# Side-chain substitutions in a minibinder against ribonuclease VapC

The starting design was a 65-residue minibinder that sat with its second and third helices against a largely helical face of ribonuclease VapC, from an unclassified Novosphingobium. All structures and outcomes described here were predicted by computation, and none was tested experimentally.

Target sequence: MIILDASVAVKWFIREISSDEADRLLGSAEPLFAPDLFVIEVAAALVRKANMDKSNRSASEAGLASFGEMLAHDVVRIEATRIPDMMAASRLALDLGHPLKDCIYLALAMKMGCELLTCDLRFATKARGTWTKIRVLEG

Starting binder sequence: DRLRELLRREIRRYAPDLDPEEVEWQTELQERMVEKYLRQHPDDDLTDEELVDKFMSEFGLFPKN

Structure prediction before any mutation:
């Protein structure tokens, strides 16, 4: 089981930043989970890509549709962030001096007892003293 | 592969403005998602046509033109 940061998943939907390692993860048997914030963050990245350059509109729309299919069929399973989860993430964020959004992913990984996969080396370095099961995707 | 050809055809139908490299990219992405879905549901006996219909349902939410 792996908790996905949005930074990993966007590599599946944006060709210019794609990664063979990310593609192999999607094609693997590994069960993938993410908090509900993930849905907003991936969609926001695709919308931003389209808004930055209208030539990206069709590719971003196809990516959003593919993301919708991924969610509709539980290819990545979404875990709801309840009040206790938000409180746990807030404590992590305050302790680490780090933005809350990344700590929502960290708190879920700790709750489920599984690895967090992220592209954010700086966050991974800060958090490793709290949770050793953090892996950084190169790229 | 029949699944891949069906996916490619549907992507071209719903997103006709994509260049060929982007079509192939999206086709490969859909194929990976279908394969992962099948690993999660080993007892599903959907045909390739049924899988394509299932995984192309959200593509109709965006304008085709």
């Amino acid at each position: 089981m792996i908790i996905l940061d949005a930074s990993v998943a966007v590599k599946w939907f944006i060709r210019e930043i794609s990664s063979d390692e990310a593609d192999r993860l999607l094609g693997s048997a590994e069960p993938l989970f993410a908090p509900d914030l993930f849905v907003i963050e991936v969609a926001a990245a695709l919308v931003r890509k389209a808004n930055m350059d209208k030539s990206n509109r069709s590719a971003s729309e196809a990516g959003l549709a593919s993301f919708g299919e991924m969610l509709a069929h539980d290819v990545v399973r979404i875990e709801a962030t309840r009040i206790p989860d938000m409180m746990a993430a807030s404590r992590l964020a305050l302790d680490l001096g780090h933005p809350l959004k990344d700590c929502i992913y960290l708190a879920l990984a700790m709750k489920m007892g599984c690895e967090l996969l992220t592209c954010d080396l700086r966050f991974a370095t800060k958090a490793r003293g709290t949770w050793t099961k953090i892996r950084v995707l190169e790229g | 592969d029949r699944l891949r050809e069906l996916l490619r055809r549907e992507i071209r139908r719903y997103a006709p403005d994509l260049d060929p490299e982007e079509v192939e990219w999206q086709t490969e992405l859909q194929e990976r998602m279908v394969e992962k879905y099948l690993r999660q549901h080993p007892d599903d006996d959907l045909t390739d046509e049924e899988l394509v219909d299932k995984f192309m349902s959200e593509f109709g939410l965006f304008p085709k033109n």

On binder helix 2, Glu21 and Glu22 formed salt bridges with target Arg15, and Arg32 formed one with target Asp23. Trp25, Leu29, Met33 and Lys36 of that helix lay along a strip including target Trp12, Phe13, Arg15, Leu26 and Met70. Binder helix 3 followed the target helix from Glu61 to His73. Each mutant was made from, and compared with, the best design at that point, termed the parent sequence.

## 1. E22D

With E22D, the binder was predicted to bind the target as before. On helix 2, the shorter aspartate kept the salt bridge with target Arg15 but no longer rested against target Ala59, suggesting that the extra reach of glutamate mattered little. The parent sequence was retained.

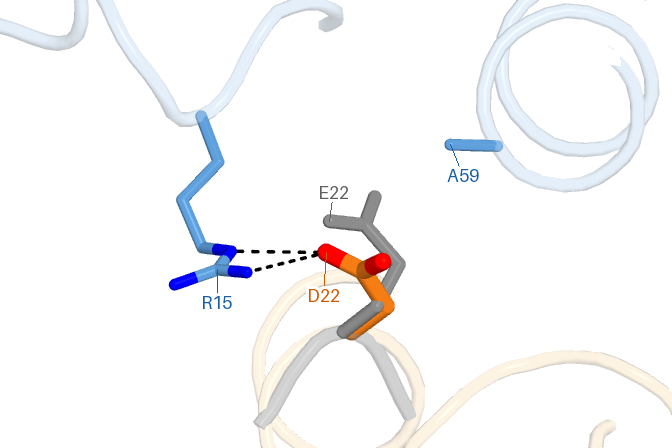
E22D beside target Arg15 and Ala59, with the old side chain gray, the new one orange and target residues blue. Each close-up shows one of several predicted models, with close polar atoms joined by dashes; some don't hold up in repeat predictions, and the text doesn't count them.

## 2. D19Q + F62M

Here D19Q + F62M was examined, and predicted binding was essentially unaffected. Binder loop position 19 lost its marginal contact with target Arg15. On helix 3, Met62 preserved the packing against target Glu61 and Ala65 but not Leu64. Binder Glu21 also lost its salt bridge, which thus seemed dispensable while Glu22 still engaged target Arg15. Neither substitution was kept.

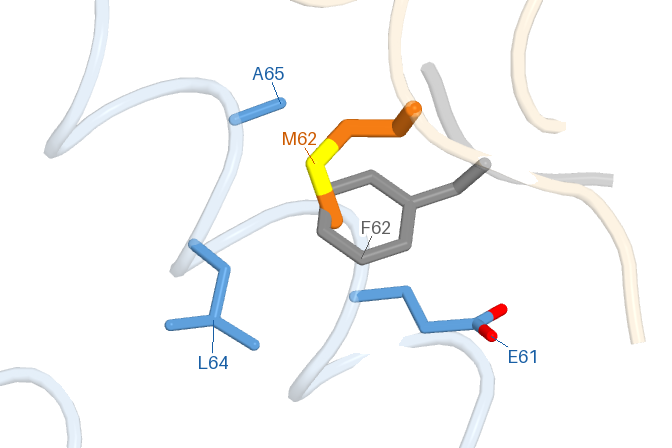
F62M with target Glu61, Leu64 and Ala65.

## 3. E21P + L29P

When E21P + L29P was introduced, the modelled complex was far weaker, and the binder could not be placed reliably. In the parent sequence, Glu21 had paired with target Arg15, and Leu29 had met target Trp12 and Phe13. Proline lacks a backbone amide hydrogen and probably disrupted helix 2, particularly at the central position 29. The mutant was discarded.

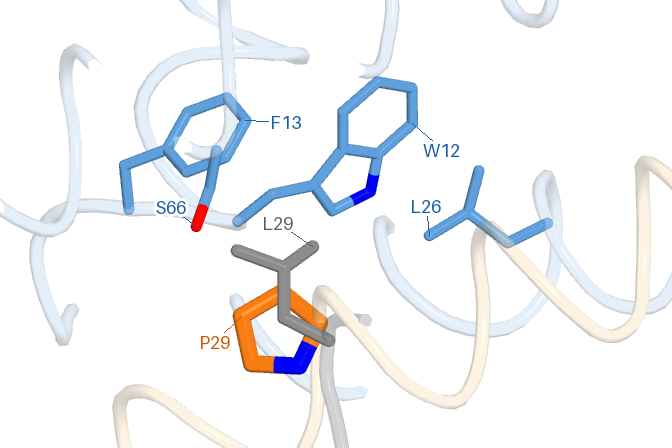
L29P with target Trp12, Phe13, Leu26 and Ser66.

## 4. R39K + S57G

R39K + S57G appeared beneficial to predicted binding. Late in helix 2, Lys39 stayed against target Ala29 and added a hydrogen bond to the backbone of target Gly27. On helix 3, Gly57 gave up the serine side-chain hydrogen bond to target Glu69 but kept the backbone one. The lysine's new bond may have helped, although the substitutions were not tested separately. This mutant became the parent sequence.

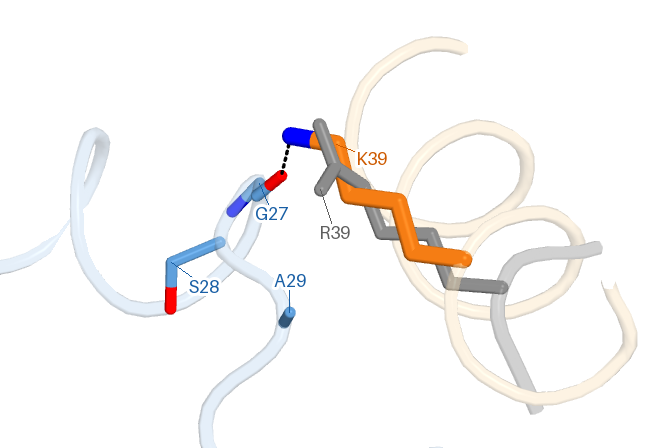
R39K with target Gly27, Ser28 and Ala29.

## 5. E21L + Q26I + L29E + K39I

Carrying E21L + Q26I + L29E + K39I, the binder was predicted to bind far less readily, and no dependable placement emerged. The helix 2 substitutions removed the polar side chains that had bonded to target Arg15, Ser66 and the Gly27 backbone, and put a carboxylate where Leu29 had met target Phe13. Burying that charge was plausibly costly, but no single cause could be identified. The parent sequence stood.

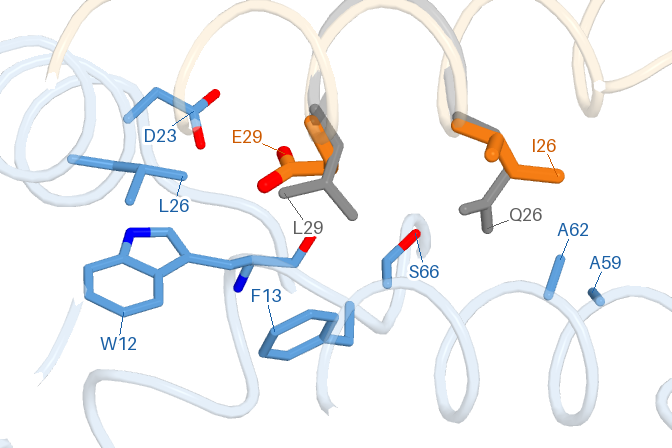
Q26I and L29E, overlaid on the parent's pose, with target Trp12, Phe13, Asp23, Leu26, Ala59, Ala62 and Ser66.

## 6. F55I

F55I was examined next and left predicted binding about the same. Phe55 of binder helix 3 had lain against target His73 and Val75, whereas isoleucine only grazed Glu69 and His73. New contacts elsewhere, including a hydrogen bond from binder Gln40 to the target Asp74 backbone, may have compensated. Phenylalanine was retained.

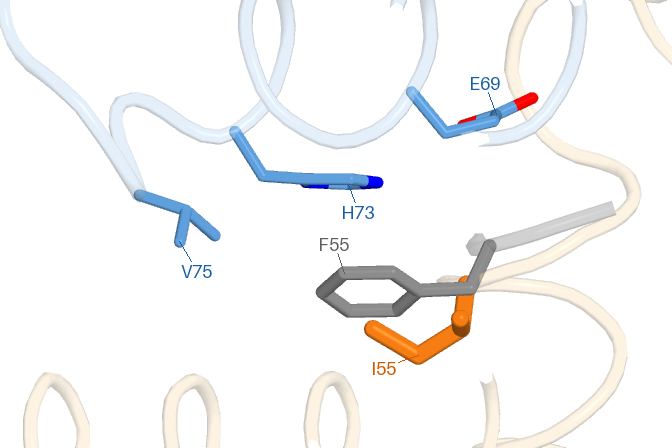
F55I with target Glu69, His73 and Val75.

## 7. D19W + R32A + K54L + E58R

On introducing D19W + R32A + K54L + E58R, the predicted complex was weaker. Binder Trp19 found no stable partner, and Leu54 preserved the contacts with target His73. Arg58 turned a like-charge approach to target Glu69 into a salt bridge. However, Ala32 lost the bridge to target Asp23, and binder Glu21 and Glu22 lost theirs to target Arg15. These losses probably outweighed the gain, and the mutant was dropped.

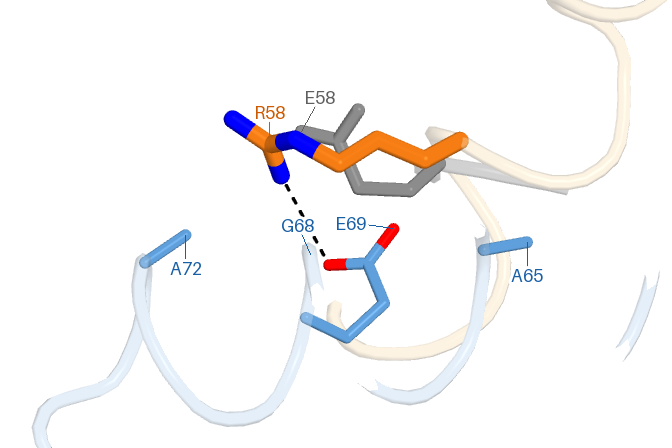
E58R with target Ala65, Gly68, Glu69 and Ala72.

## 8. P63L

P63L appeared to benefit binding in the model. Pro63, in binder helix 3, had made no lasting contact, whereas leucine settled against target Glu61, Ala62 and Ala65. Alanines leave room on a helix surface for a larger nonpolar partner, which likely explained the gain; removing proline may also have steadied the binder helix. The substitution entered the parent sequence.

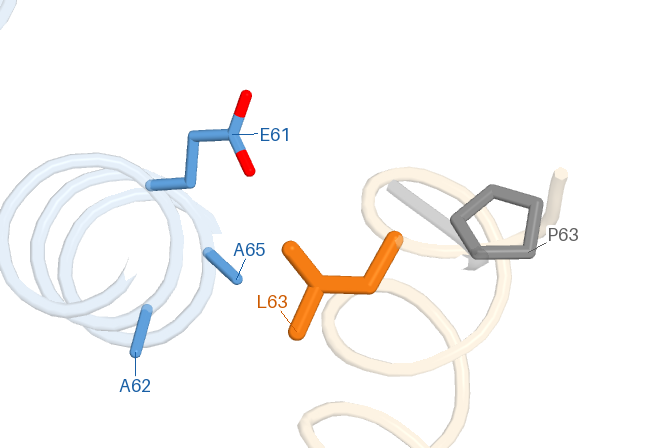
P63L with target Glu61, Ala62 and Ala65.

## 9. D17N

With D17N, the binder was expected to bind much as before. Both aspartate and asparagine at this loop position merely brushed target Ser58, so the charge seemed unimportant. The substitution was not adopted.

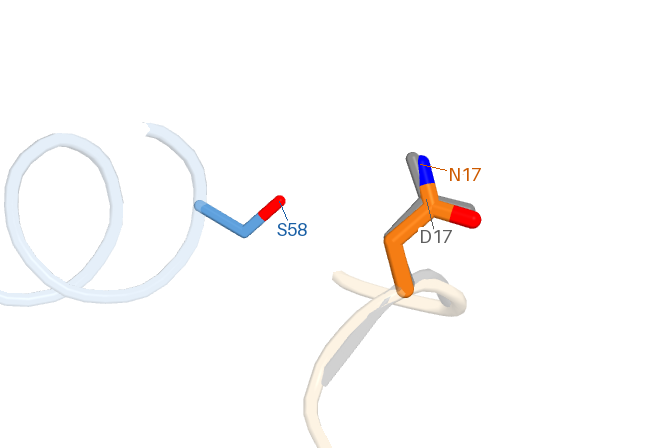
D17N with target Ser58.

## 10. R32Y

Here R32Y was examined, and predicted binding was diminished. Tyrosine on helix 2 still lay against target Asp23 and Leu26 and also reached Gly27, but the salt bridge to Asp23 was gone. Extra packing apparently could not replace a flexible, positively charged side chain near this aspartate. The parent sequence was unchanged.

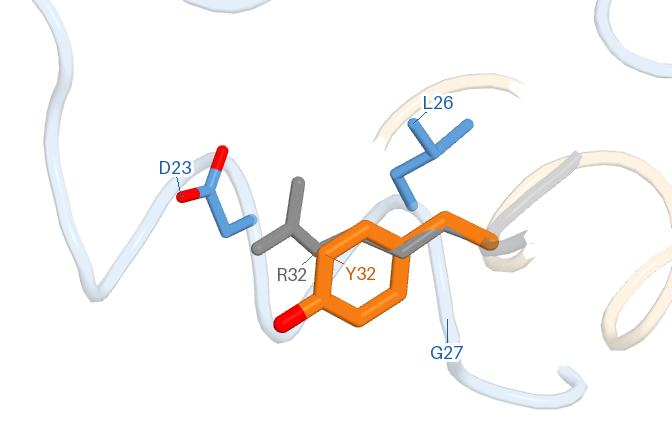
R32Y with target Asp23, Leu26 and Gly27.

## 11. E58L

When E58L was introduced, the modelled complex was tighter. Like glutamate, Leu58 of helix 3 rested on target Glu69 and bonded to it through the binder backbone, while neighbouring Phe59 gained contact with target Ala62. Such similar contacts did not clearly explain the result, but removing a negative charge beside target Glu69 was a plausible reason. Leu58 was carried forward.

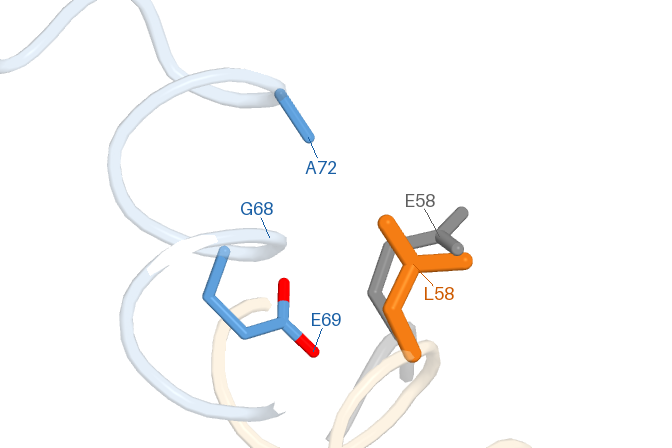
E58L with target Gly68, Glu69 and Ala72.

## 12. D17A + F59Y

D17A + F59Y appeared inconsequential for predicted binding. Binder Ala17 remained at the fringe of target Ser58. On helix 3, Tyr59 kept the contacts with target Ala62, Ala65 and Glu69 and extended to Ser66. The loss of hydrogen bonds from binder Gln40 to the target Asp74 and Val75 backbone may have offset this. The pair was not kept.

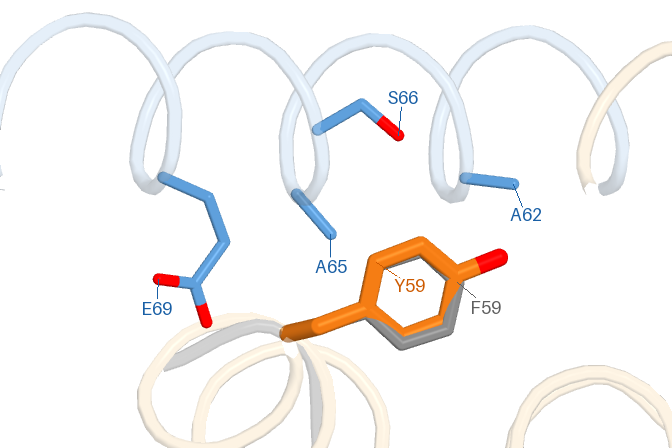
F59Y with target Ala62, Ala65, Ser66 and Glu69.

## 13. E21K + E22K + Y37F + L63F

Bearing E21K + E22K + Y37F + L63F, the binder was predicted to bind less readily. The lysines abolished the salt bridges with target Arg15, leaving like charges in their place. Phe37 on helix 2 met target His73 as tyrosine had, while Phe63 exchanged target Ala65 for Ser58. Charge reversal was the likeliest cause, though it was not isolated. The mutant was set aside.

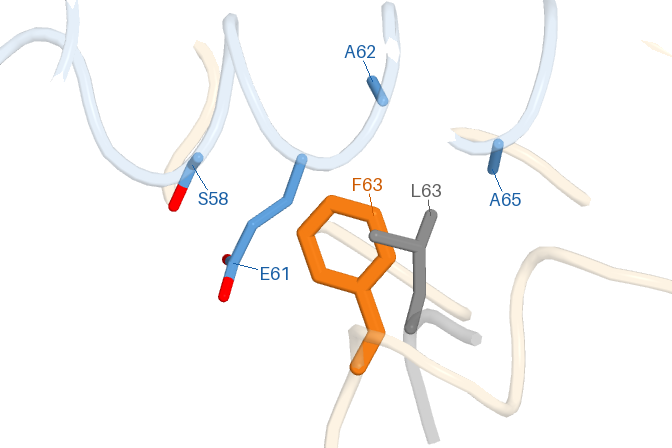
L63F with target Ser58, Glu61, Ala62 and Ala65.

## 14. K54A + M56T

K54A + M56T was then examined, and it reduced predicted binding. On helix 3, Ala54 kept its backbone hydrogen bond to target His73 but lost the side-chain packing, while position 56 remained marginal to target Glu69. Binder Phe59 also lost its hold on that glutamate, suggesting a slight shift of the helix. Neither substitution was retained.

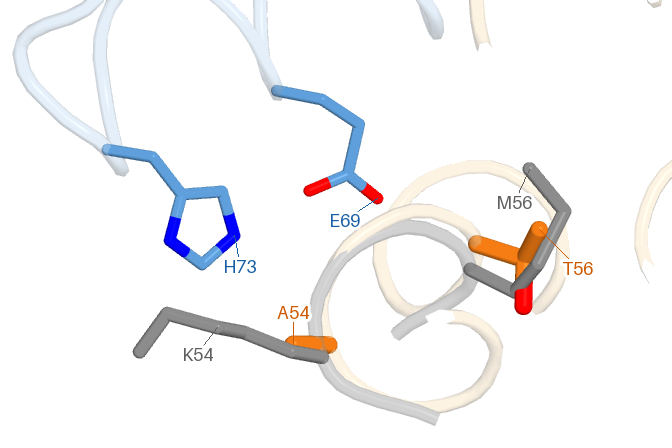
K54A and M56T with target Glu69 and His73.

## 15. Y37I + K54R + F55Y + L63V

Once Y37I + K54R + F55Y + L63V was introduced, the predicted complex was much weaker. Binder Ile37 gained contact with target Val75 as Tyr55 lost it, and Arg54 no longer lay against target His73. The shorter Val63 scarcely reached target Glu61, Ala62 and Ala65. Looser packing at both ends of helix 3 probably contributed. The parent sequence was kept.

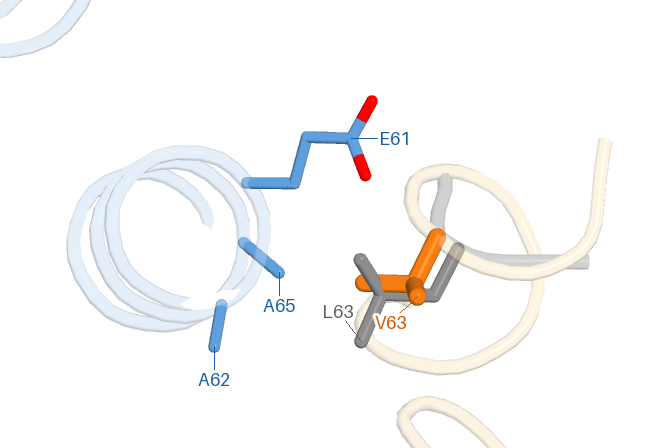
L63V with target Glu61, Ala62 and Ala65.

## 16. W25F + R32K + F59Y + F62Y

W25F + R32K + F59Y + F62Y appeared favorable for predicted binding. On helix 2, Phe25 added target Trp12, Phe13 and Ile14 to the tryptophan's contacts with Arg15 and Ser18. Lys32 lay against target Asp23, Leu26 and Gly27 without a salt bridge, so positive charge there may have mattered more than the bridge itself. Tyr59 again reached target Ser66, and Tyr62 matched the phenylalanine's contacts. The broader packing of Phe25 was a plausible but unisolated source of the gain. All four substitutions joined the parent sequence.

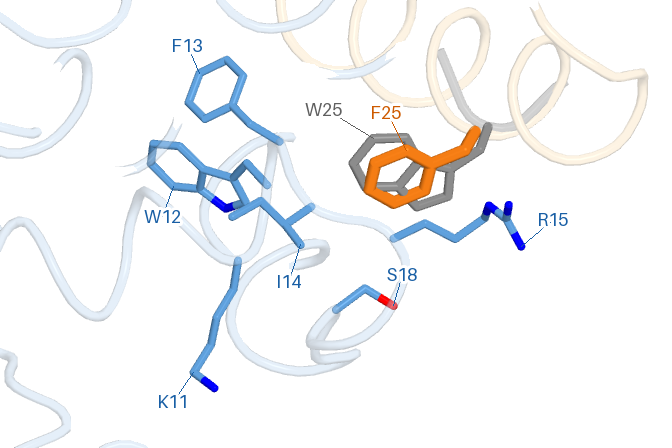
W25F with target Lys11, Trp12, Phe13, Ile14, Arg15 and Ser18.

## 17. E31A

With E31A, the binder was predicted to bind the target as before. Neither side chain at this helix 2 position made sustained contact with the target, consistent with that result. Glutamate was retained.

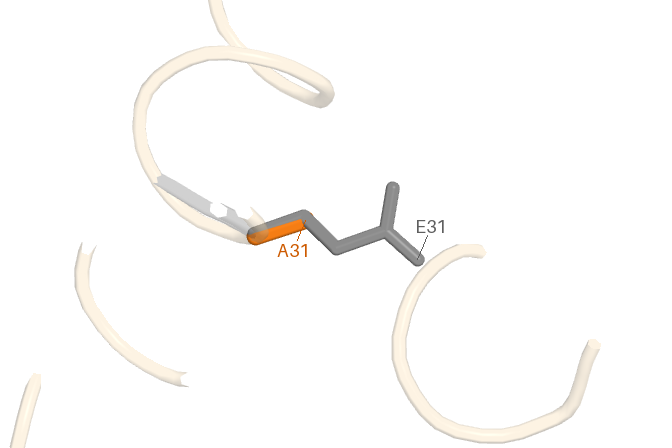
E31A, with no target residue near enough to be drawn.

## The resulting design and the preferences of the target

The best design was mutant 16, which differed from the start by W25F + R32K + R39K + S57G + E58L + F59Y + F62Y + P63L. It had a confidently modelled interface and was predicted to bind far better than the starting design.

Final binder sequence: DRLRELLRREIRRYAPDLDPEEVEFQTELQEKMVEKYLKQHPDDDLTDEELVDKFMGLYGLYLKN

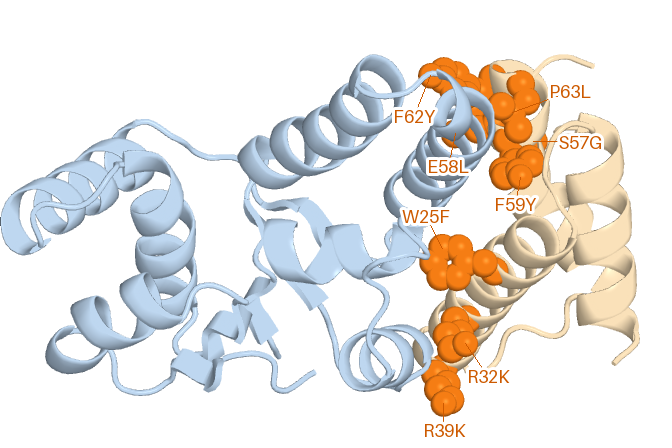
The final complex, with the target pale blue, the binder pale orange and side chains differing from the start as orange spheres.

Along binder helix 2, the predictions favored acidic residues at positions 21 and 22 facing target Arg15, with Phe25 and Leu29 covering target Trp12 and Phe13. They also favored a flexible basic residue at position 32 near target Asp23, and Lys39 reaching the target Gly27 backbone. Binder Gln30, Met33 and Lys36 maintained contacts around target Ser66 and Leu26 but were never varied.

On helix 3, the best-supported preferences, each shown by a single substitution, were leucine at position 63 over target Ala62 and Ala65, and leucine in place of glutamate at position 58 beside target Glu69. Aromatic residues at 59 and 62 suited the same target helix, and Lys54 lay against target His73. Binder positions 17, 31 and 55 tolerated the changes tried in isolation.

The predictions argued against tyrosine at binder position 32. Less certainly, since the evidence came from combined substitutions, they disfavored proline within helix 2, a charge at 29, lysines facing target Arg15, replacement of Lys54, and a side chain at 63 too short to reach the target.